The target is the flagellar secretion chaperone FliS from Xanthomonadaceae.

Target sequence: MPMSPRSHAAEYRQNHLEGKVMDADPHKLVSLLLAGACDRIRLAEACLEQGDQARKGKAIGEACAIVGHLDGSLDHEAGGEVAGNLSALYDYVVRRLTAANLHNDGQGLRESLSLLAEVDAAWNAIPAQQRQLQPNGGAA

Starting binder: MTLAEQLAEMFKSQGRAYLERLFKALEGIFIEFVDDNDEDDEFLIELGDAYESLKRYLEEQEAKNA

Predicted complex (target, then binder):
């Protein structure tokens, strides 16, 4: 079994993209990760209401993984105080989600979602002209 | 200064190191999520598209710097 279902989906997407020159869009990647984390928290809320502990735990775990990767990607040297504040928010969200999962705390899920949704909304409010990264890696 | 303005300033200051970390984060997410035999196609498909876009960008920047 050299390929998984995941590899087949990636292969399909790659073939579709061959007809286009794709510009880099790291802003879109962050937006997708923020939205994905928010969707998983919303799913966890629904699962908690339904008493579905297994799906709740899976959704919270995935949200924590996404937020943890977002946190780990930040460059604090370049991003200064704002990167530090965002990292503290991400760290708080992960702790809040973890506690909410352990204690079946719907309020913790709602607070976590509210915080990430604010970041997601602000991220998507960045004007398109400011979504292009500047070249970084040379003395140009 | 609004949160959006603060995030824009932070994003502008993030460079290739941030992109490389974000690229590695996406790979980590694929590994963690795909091994759970997750059939959620929408999220993973969109991440795959963004992954390929970022990969191409990094390859193009490396070619320019070579």
């Amino acid at each position: 079994m050299p390929m998984s279902p995941r590899s087949h989906a990636a292969e399909y997407r790659q073939n579709h993209l061959e007809g286009k020159v794709m510009d880099a869009d790291p802003h879109k990647l962050v937006s997708l990760l923020l939205a994905g984390a928010c969707d998983r928290i919303r799913l966890a809320e629904a699962c908690l209401e339904q008493g579905d502990q297994a799906r709740k735990g899976k959704a919270i775990g995935e949200a924590c993984a996404i937020v943890g990767h977002l946190d780990g990607s930040l460059d604090h040297e370049a991003g200064g105080e704002v990167a530090g504040n965002l990292s503290a928010l991400y760290d708080y969200v992960v702790r809040r989600l973890t506690a909410a999962n352990l204690h079946n705390d719907g309020q913790g899920l709602r607070e976590s979602l509210s915080l990430l949704a604010e970041v997601d909304a602000a991220w998507n409010a960045i004007p398109a002209q400011q979504r292009q990264l500047q070249p970084n890696g040379g003395a140009a | 200064m609004t949160l959006a303005e603060q995030l824009a300033e932070m994003f502008k200051s993030q460079g290739r190191a941030y992109l490389e970390r974000l690229f590695k984060a996406l790979e980590g997410i694929f590994i963690e999520f795909v091994d759970d035999n997750d059939e959620d196609d929408e999220f993973l498909i969109e991440l795959g598209d963004a992954y390929e876009s970022l990969k191409r960008y990094l390859e193009e920047q490396e070619a320019k710097n070579a």

All structures and binding effects here are computed estimates that only experiments could confirm.

## Mutant 1: L44→E/E52→S

Both positions lie in the binder's third helix, where L44 has no stable contact with the target and E52 only grazes target Q14. The mutant is inferior by the score, so the starting design remains the incumbent, the best so far. The binder can no longer be placed reliably, which such sparse original contacts do not explain.

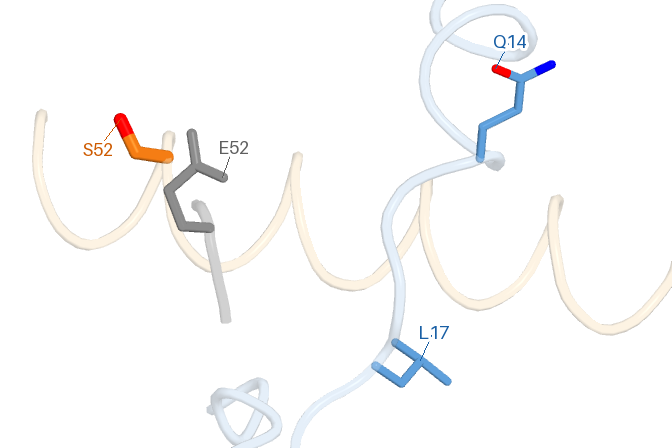
E52→S near target Q14 and L17, with the old side chain gray, the new one orange and target residues blue. These views use one predicted model apiece and draw its polar contacts as dashes; the text goes by what most predictions agree on, which may be fewer bonds.

## Mutant 2: E39→V/A50→L/S53→G

Binder loop residue E39 has no lasting target partner. In helix 3, A50 touches target L29 and S53 hydrogen-bonds to the backbone of target D23. The combination is a predicted gain and becomes the incumbent.

L50 spans target K28, L29 and L32, V39 makes a backbone hydrogen bond to target R6, and G53 gives up the serine's bond. Leucine plausibly fills a hydrophobic patch better than alanine, though its contribution is not isolated.

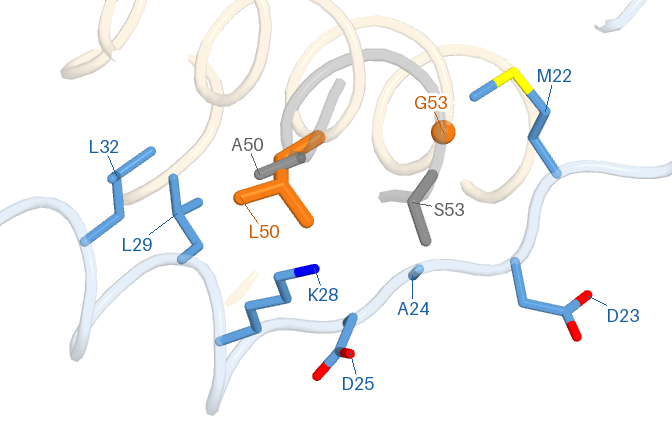
A50→L and S53→G beside target D23, K28, L29 and L32.

## Mutant 3: L19→Q

L19, in binder helix 2, rests against target P26 and L133. The mutant is expected to be a much weaker binder and is dropped. Glutamine keeps L133 but loses P26, suggesting that a polar amide is a poor bridge between these nonpolar side chains.

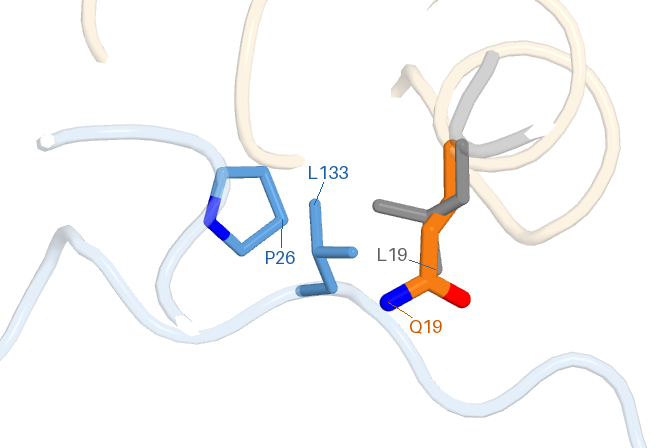
L19→Q with target P26 and L133.

## Mutant 4: M10→F/Y18→Q/F30→W

M10, in binder helix 1, nestles among target L74, V82, A83 and L86. In helix 2, Y18 meets target S73 and L74, while F30 has no persistent contact. This mutant underperforms in silico and is set aside.

The binder shifts: F10 trades target L86 for G79, Q18 touches target D75 instead of the tyrosine's partners, and W30 stays unengaged. A rigid ring at 10 or the loss of one at 18 could be responsible.

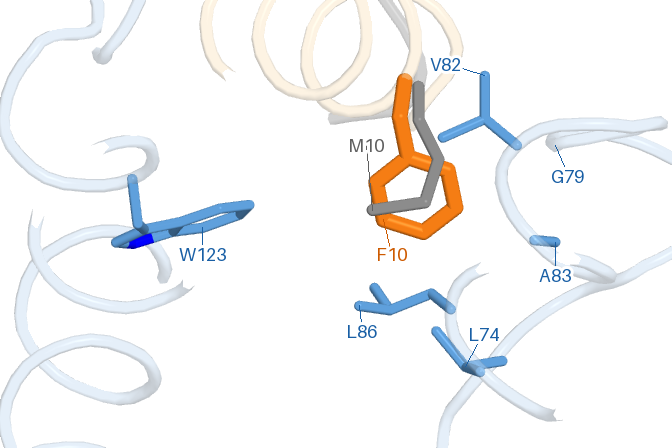
M10→F among target L74, G79, V82, A83 and L86.

## Mutant 5: L47→S/E52→N

In binder helix 3, L47 leans on target L32, and E52 now has no regular partner. The pair is predicted to be harmful, so the incumbent stands. S47 hardly reaches L32, and N52 only skims target Q14 and E18. Lost hydrophobic contact at 47 is the likelier cause, although neither mutation is tested alone.

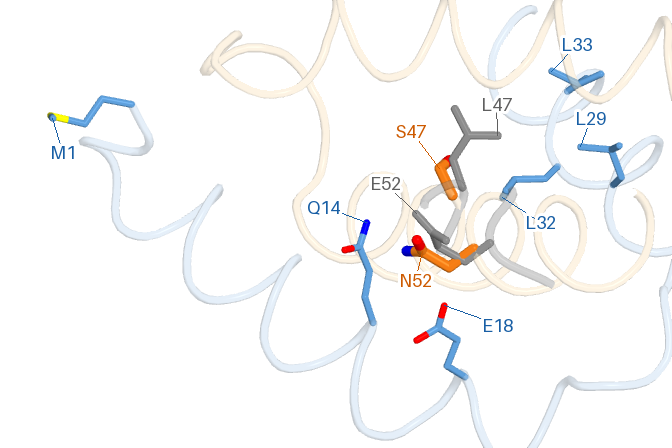
L47→S and E52→N near target Q14, E18 and L32.

## Mutant 6: L19→Q/L44→Y/Y57→Q

Binder L19 bridges target P26 and L133, while in helix 3, L44 brushes target R6 and Y57 contacts target A24. The result is a large predicted loss, and the mutant is discarded.

This time Q19 holds P26 and loses L133. Y44 finds no stable partner, and Q57 retains A24. Since L19→Q is very costly by itself, it may account for most of the decline.

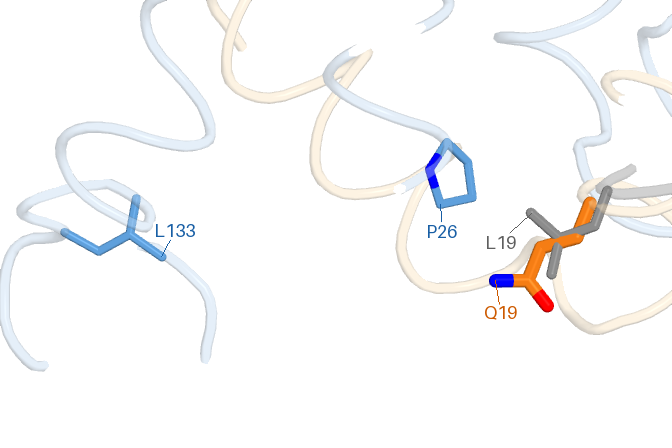
L19→Q, as modelled in this triple mutant, beside target P26 and L133.

## Mutant 7: F33→L

F33, late in binder helix 2, lies against target R40, E62 and I66. Leucine here outperforms it in silico and is carried forward.

The smaller side chain keeps only E62, but contacts appear elsewhere: binder L22 meets target P26, binder E32 meets target A65, and binder E46 forms a salt bridge with target K28. Removing the ring may let the helices settle more snugly.

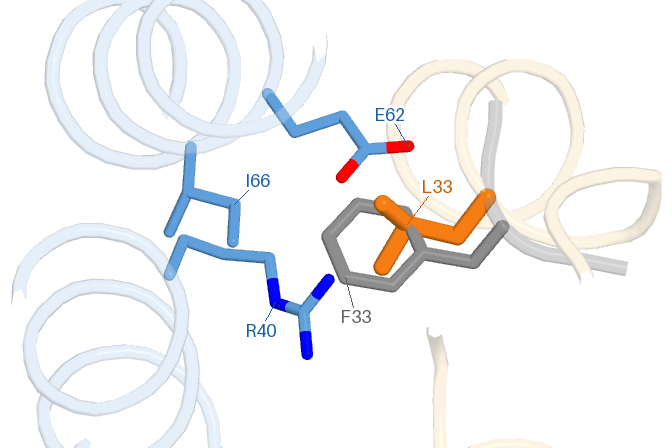
F33→L with target R40, E62 and I66.

## Mutant 8: F11→L

F11, in binder helix 1, sits in a pocket lined by target P26, H27, W123, R131 and L133. The mutant is inferior by the score and is not kept. L11 loses P26, and binder L22 separates from target V30. The pocket probably favors a broad aromatic ring, which leucine cannot match despite being hydrophobic.

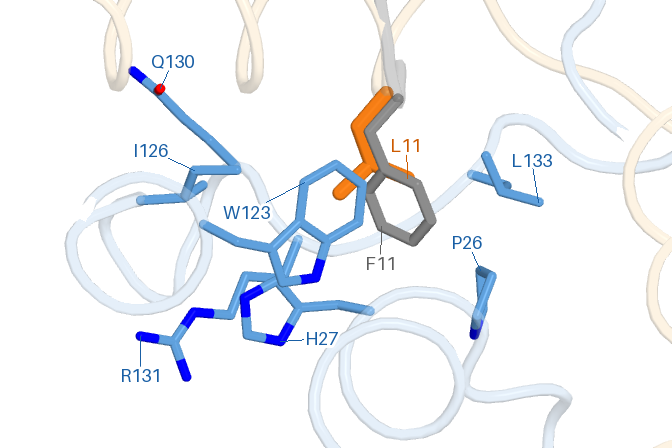
F11→L among target P26, H27, W123, R131 and L133.

## Mutant 9: F11→M/L50→N

Binder F11 occupies the pocket by target W123, and binder L50 covers target K28, L29 and L32. A weaker binder is expected, leaving the incumbent in place.

M11 loses target P26 and L133, while N50 retains only L29. Both changes reduce nonpolar coverage, so either could contribute.

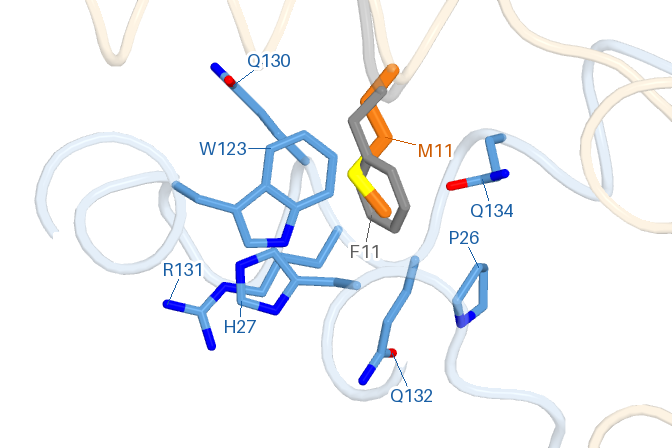
F11→M near target P26, H27, W123 and R131.

## Mutant 10: F11→L/L22→E

Binder F11 fills the same pocket, and L22, in helix 2, contacts target P26, L29 and V30. The mutant underperforms badly in silico and is rejected.

L11 lacks the contacts with target P26 and L133, and E22 lies against target L29 and S73, away from P26 and V30. The decline exceeds that of F11→L alone, suggesting an added penalty for putting a carboxylate on a hydrophobic surface.

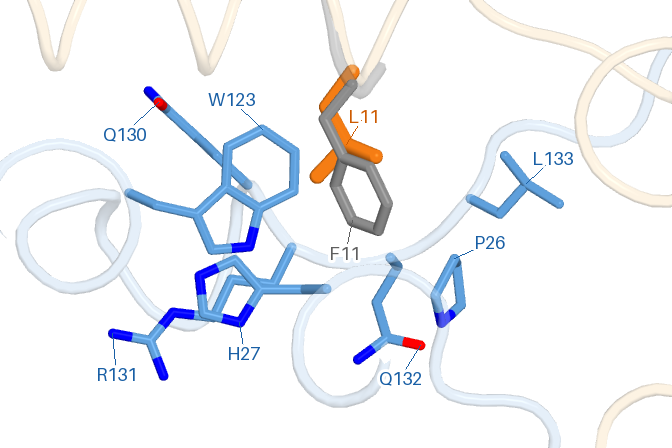
F11→L, as modelled in this double mutant, with target P26, H27, W123 and L133.

## Mutant 11: V39→Y

V39, in the loop before binder helix 3, now makes only glancing contact with target R40 and E62. Tyrosine brings a predicted loss, so valine stays.

Y39 finds no lasting partner, and neighboring binder D38 loses both its backbone hydrogen bond to target R40 and its contact with target L43. The bulky ring may disturb the loop's seating.

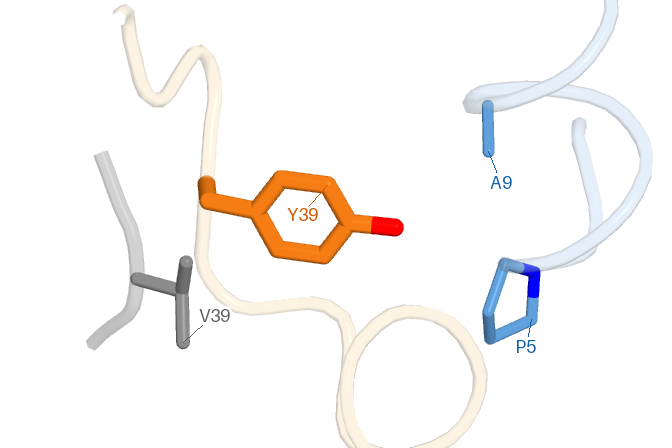
V39→Y near target P5 and A9, with the old binder laid onto the new pose.

## Mutant 12: G15→V

G15 lies in the turn between binder helices 1 and 2, just brushing target L133. The mutation is predicted to be very harmful and is abandoned.

No dependable binding arrangement emerges. Glycine allows backbone angles that β-branched valine disfavors and needs little room, so valine may distort the turn or crowd the target.

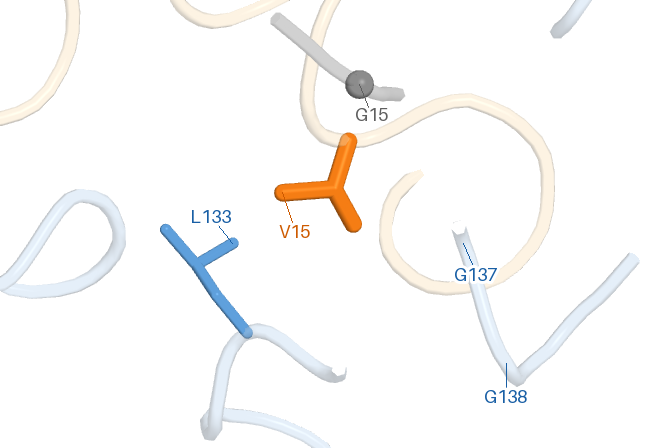
G15→V near target L133, G137 and G138.

## Mutant 13: R21→I/E46→D/L54→N

R21, in binder helix 2, touches target S73 and hydrogen-bonds to the backbone of target L74. In helix 3, E46 pairs with target K28 and contacts target L32, while L54 grazes target A24 and L29. The mutant is far inferior by the score, and the incumbent holds.

I21 keeps S73, but its side chain cannot hydrogen-bond, and the shorter D46 loses the salt bridge. N54 gains a hydrogen bond to the backbone of target D25. The lost polar links may matter, but the three effects cannot be separated.

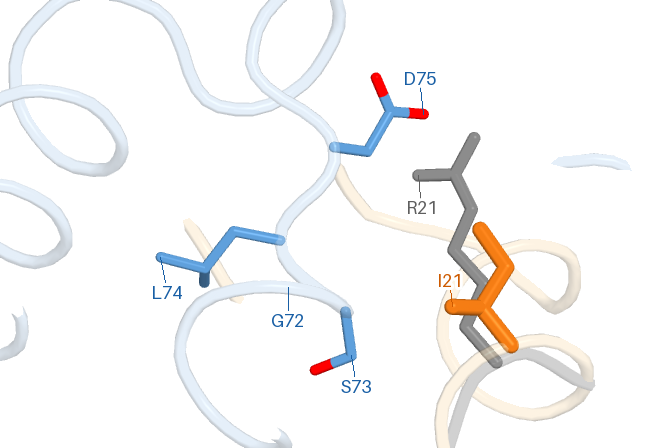
R21→I beside target G72, S73, L74 and D75.

## Mutant 14: R16→E

R16, at the start of binder helix 2, has no consistent target contact. The charge reversal is predicted to be harmless but brings no advantage, so it is not adopted. E16 only skims target N136, which fits a peripheral position where charge matters little.

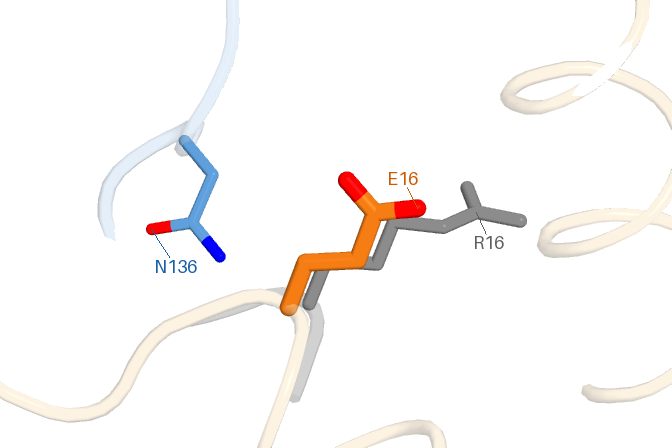
R16→E near target N136.

## Mutant 15: Y18→D

Y18, in binder helix 2, lies against target S73 and L74. With aspartate, the design is expected to be a far weaker binder and goes no further.

The model cannot settle on a bound position. Replacing a large ring with a short, charged group probably strips away packing surface, consistent with the decline of the earlier mutant containing Y18→Q.

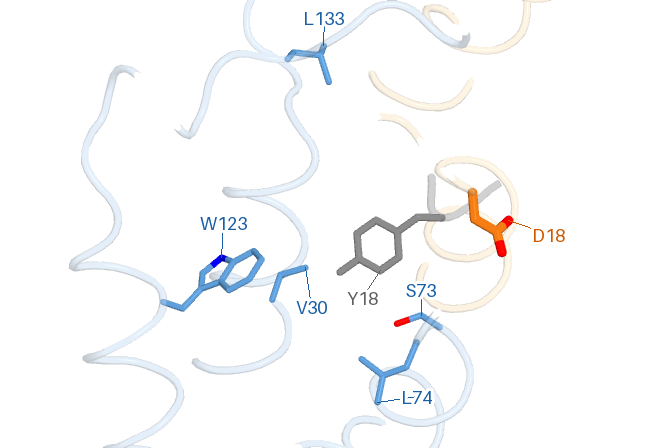
Y18→D among target V30, S73, L74 and W123.

## Mutant 16: K12→Q/R16→L

K12, in binder helix 1, lightly touches target Q134, and binder R16 is unengaged. Together the mutations are predicted to be helpful, giving a new incumbent.

Q12 now rests on target Q130, while L16 remains without a stable partner. The new contact and the earlier indifference to R16→E hint at position 12, but leucine could also help by stabilizing its helix.

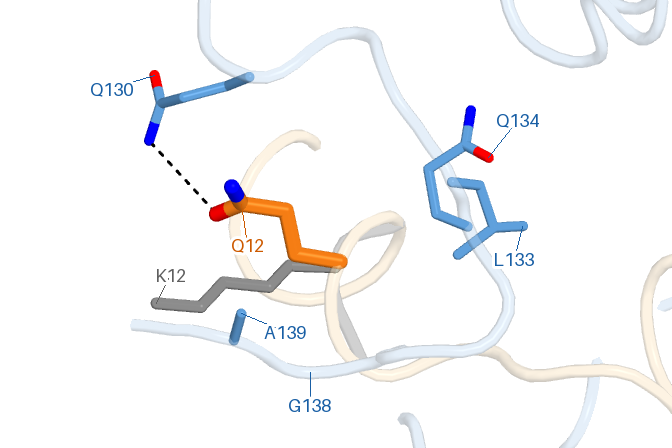
K12→Q near target Q130, L133 and Q134.

## Mutant 17: A4→S/Y18→W

A4, in binder helix 1, contacts target A122 and A125, and binder Y18 meets target S73 and L74. The mutant is superior by the score and takes over as the incumbent.

S4 hydrogen-bonds to the backbone at target A122 and I126. W18 keeps S73 and exchanges L74 for target P26 and V30. A larger ring reaching nonpolar surface fits the other results at 18, though the serine may share the credit.

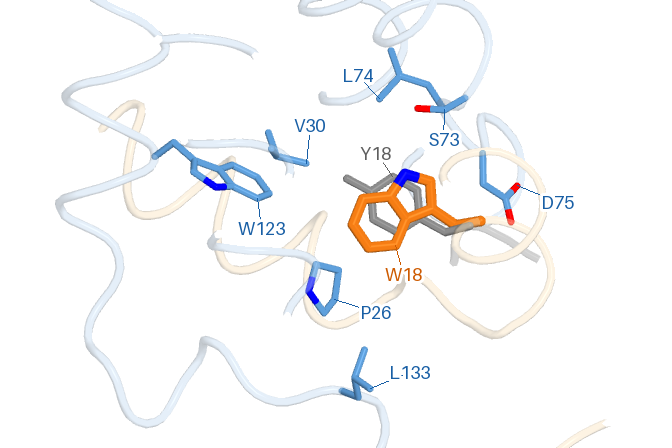
Y18→W among target P26, V30, S73 and L74.

## What the predictions favor

The best design overall is mutant 17, carrying A4→S/K12→Q/R16→L/Y18→W/F33→L/E39→V/A50→L/S53→G. It is far superior to the start by the score, and its interface is modelled with confidence.

Final binder: MTLSEQLAEMFQSQGLAWLERLFKALEGIFIELVDDNDVDDEFLIELGDLYEGLKRYLEEQEAKNA

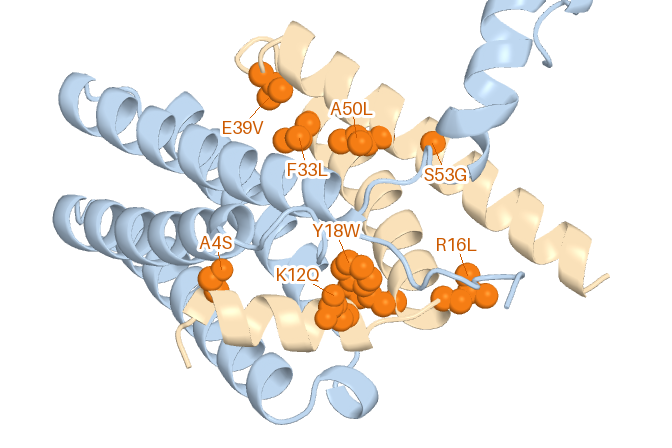
The final complex, with the target pale blue, the binder pale orange and side chains that differ from the start as orange spheres.

The predictions favor a hydrophobic core against target P26, L29, V30, W123 and L133. On the binder, this means phenylalanine at 11, a large aromatic at 18, and leucines at 19 and 22, with glycine at 15 in the connecting turn. Leucine is preferred to phenylalanine at 33. Evidence from combined mutations also supports methionine at 10 against target L74, V82 and L86, and leucines at 47 and 50 over target L32.

Around this core, the favored design uses polar groups with specific partners. Binder S4 and R21 bond to the target backbone, binder E46 reaches target K28, and the binder loop around D38 engages target R40. Binder position 16 appears tolerant.

The changes to avoid, according to the predictions, are polar or charged replacements at binder positions 18, 19 and 22, nonaromatic ones at 11, valine at 15 and tyrosine at 39.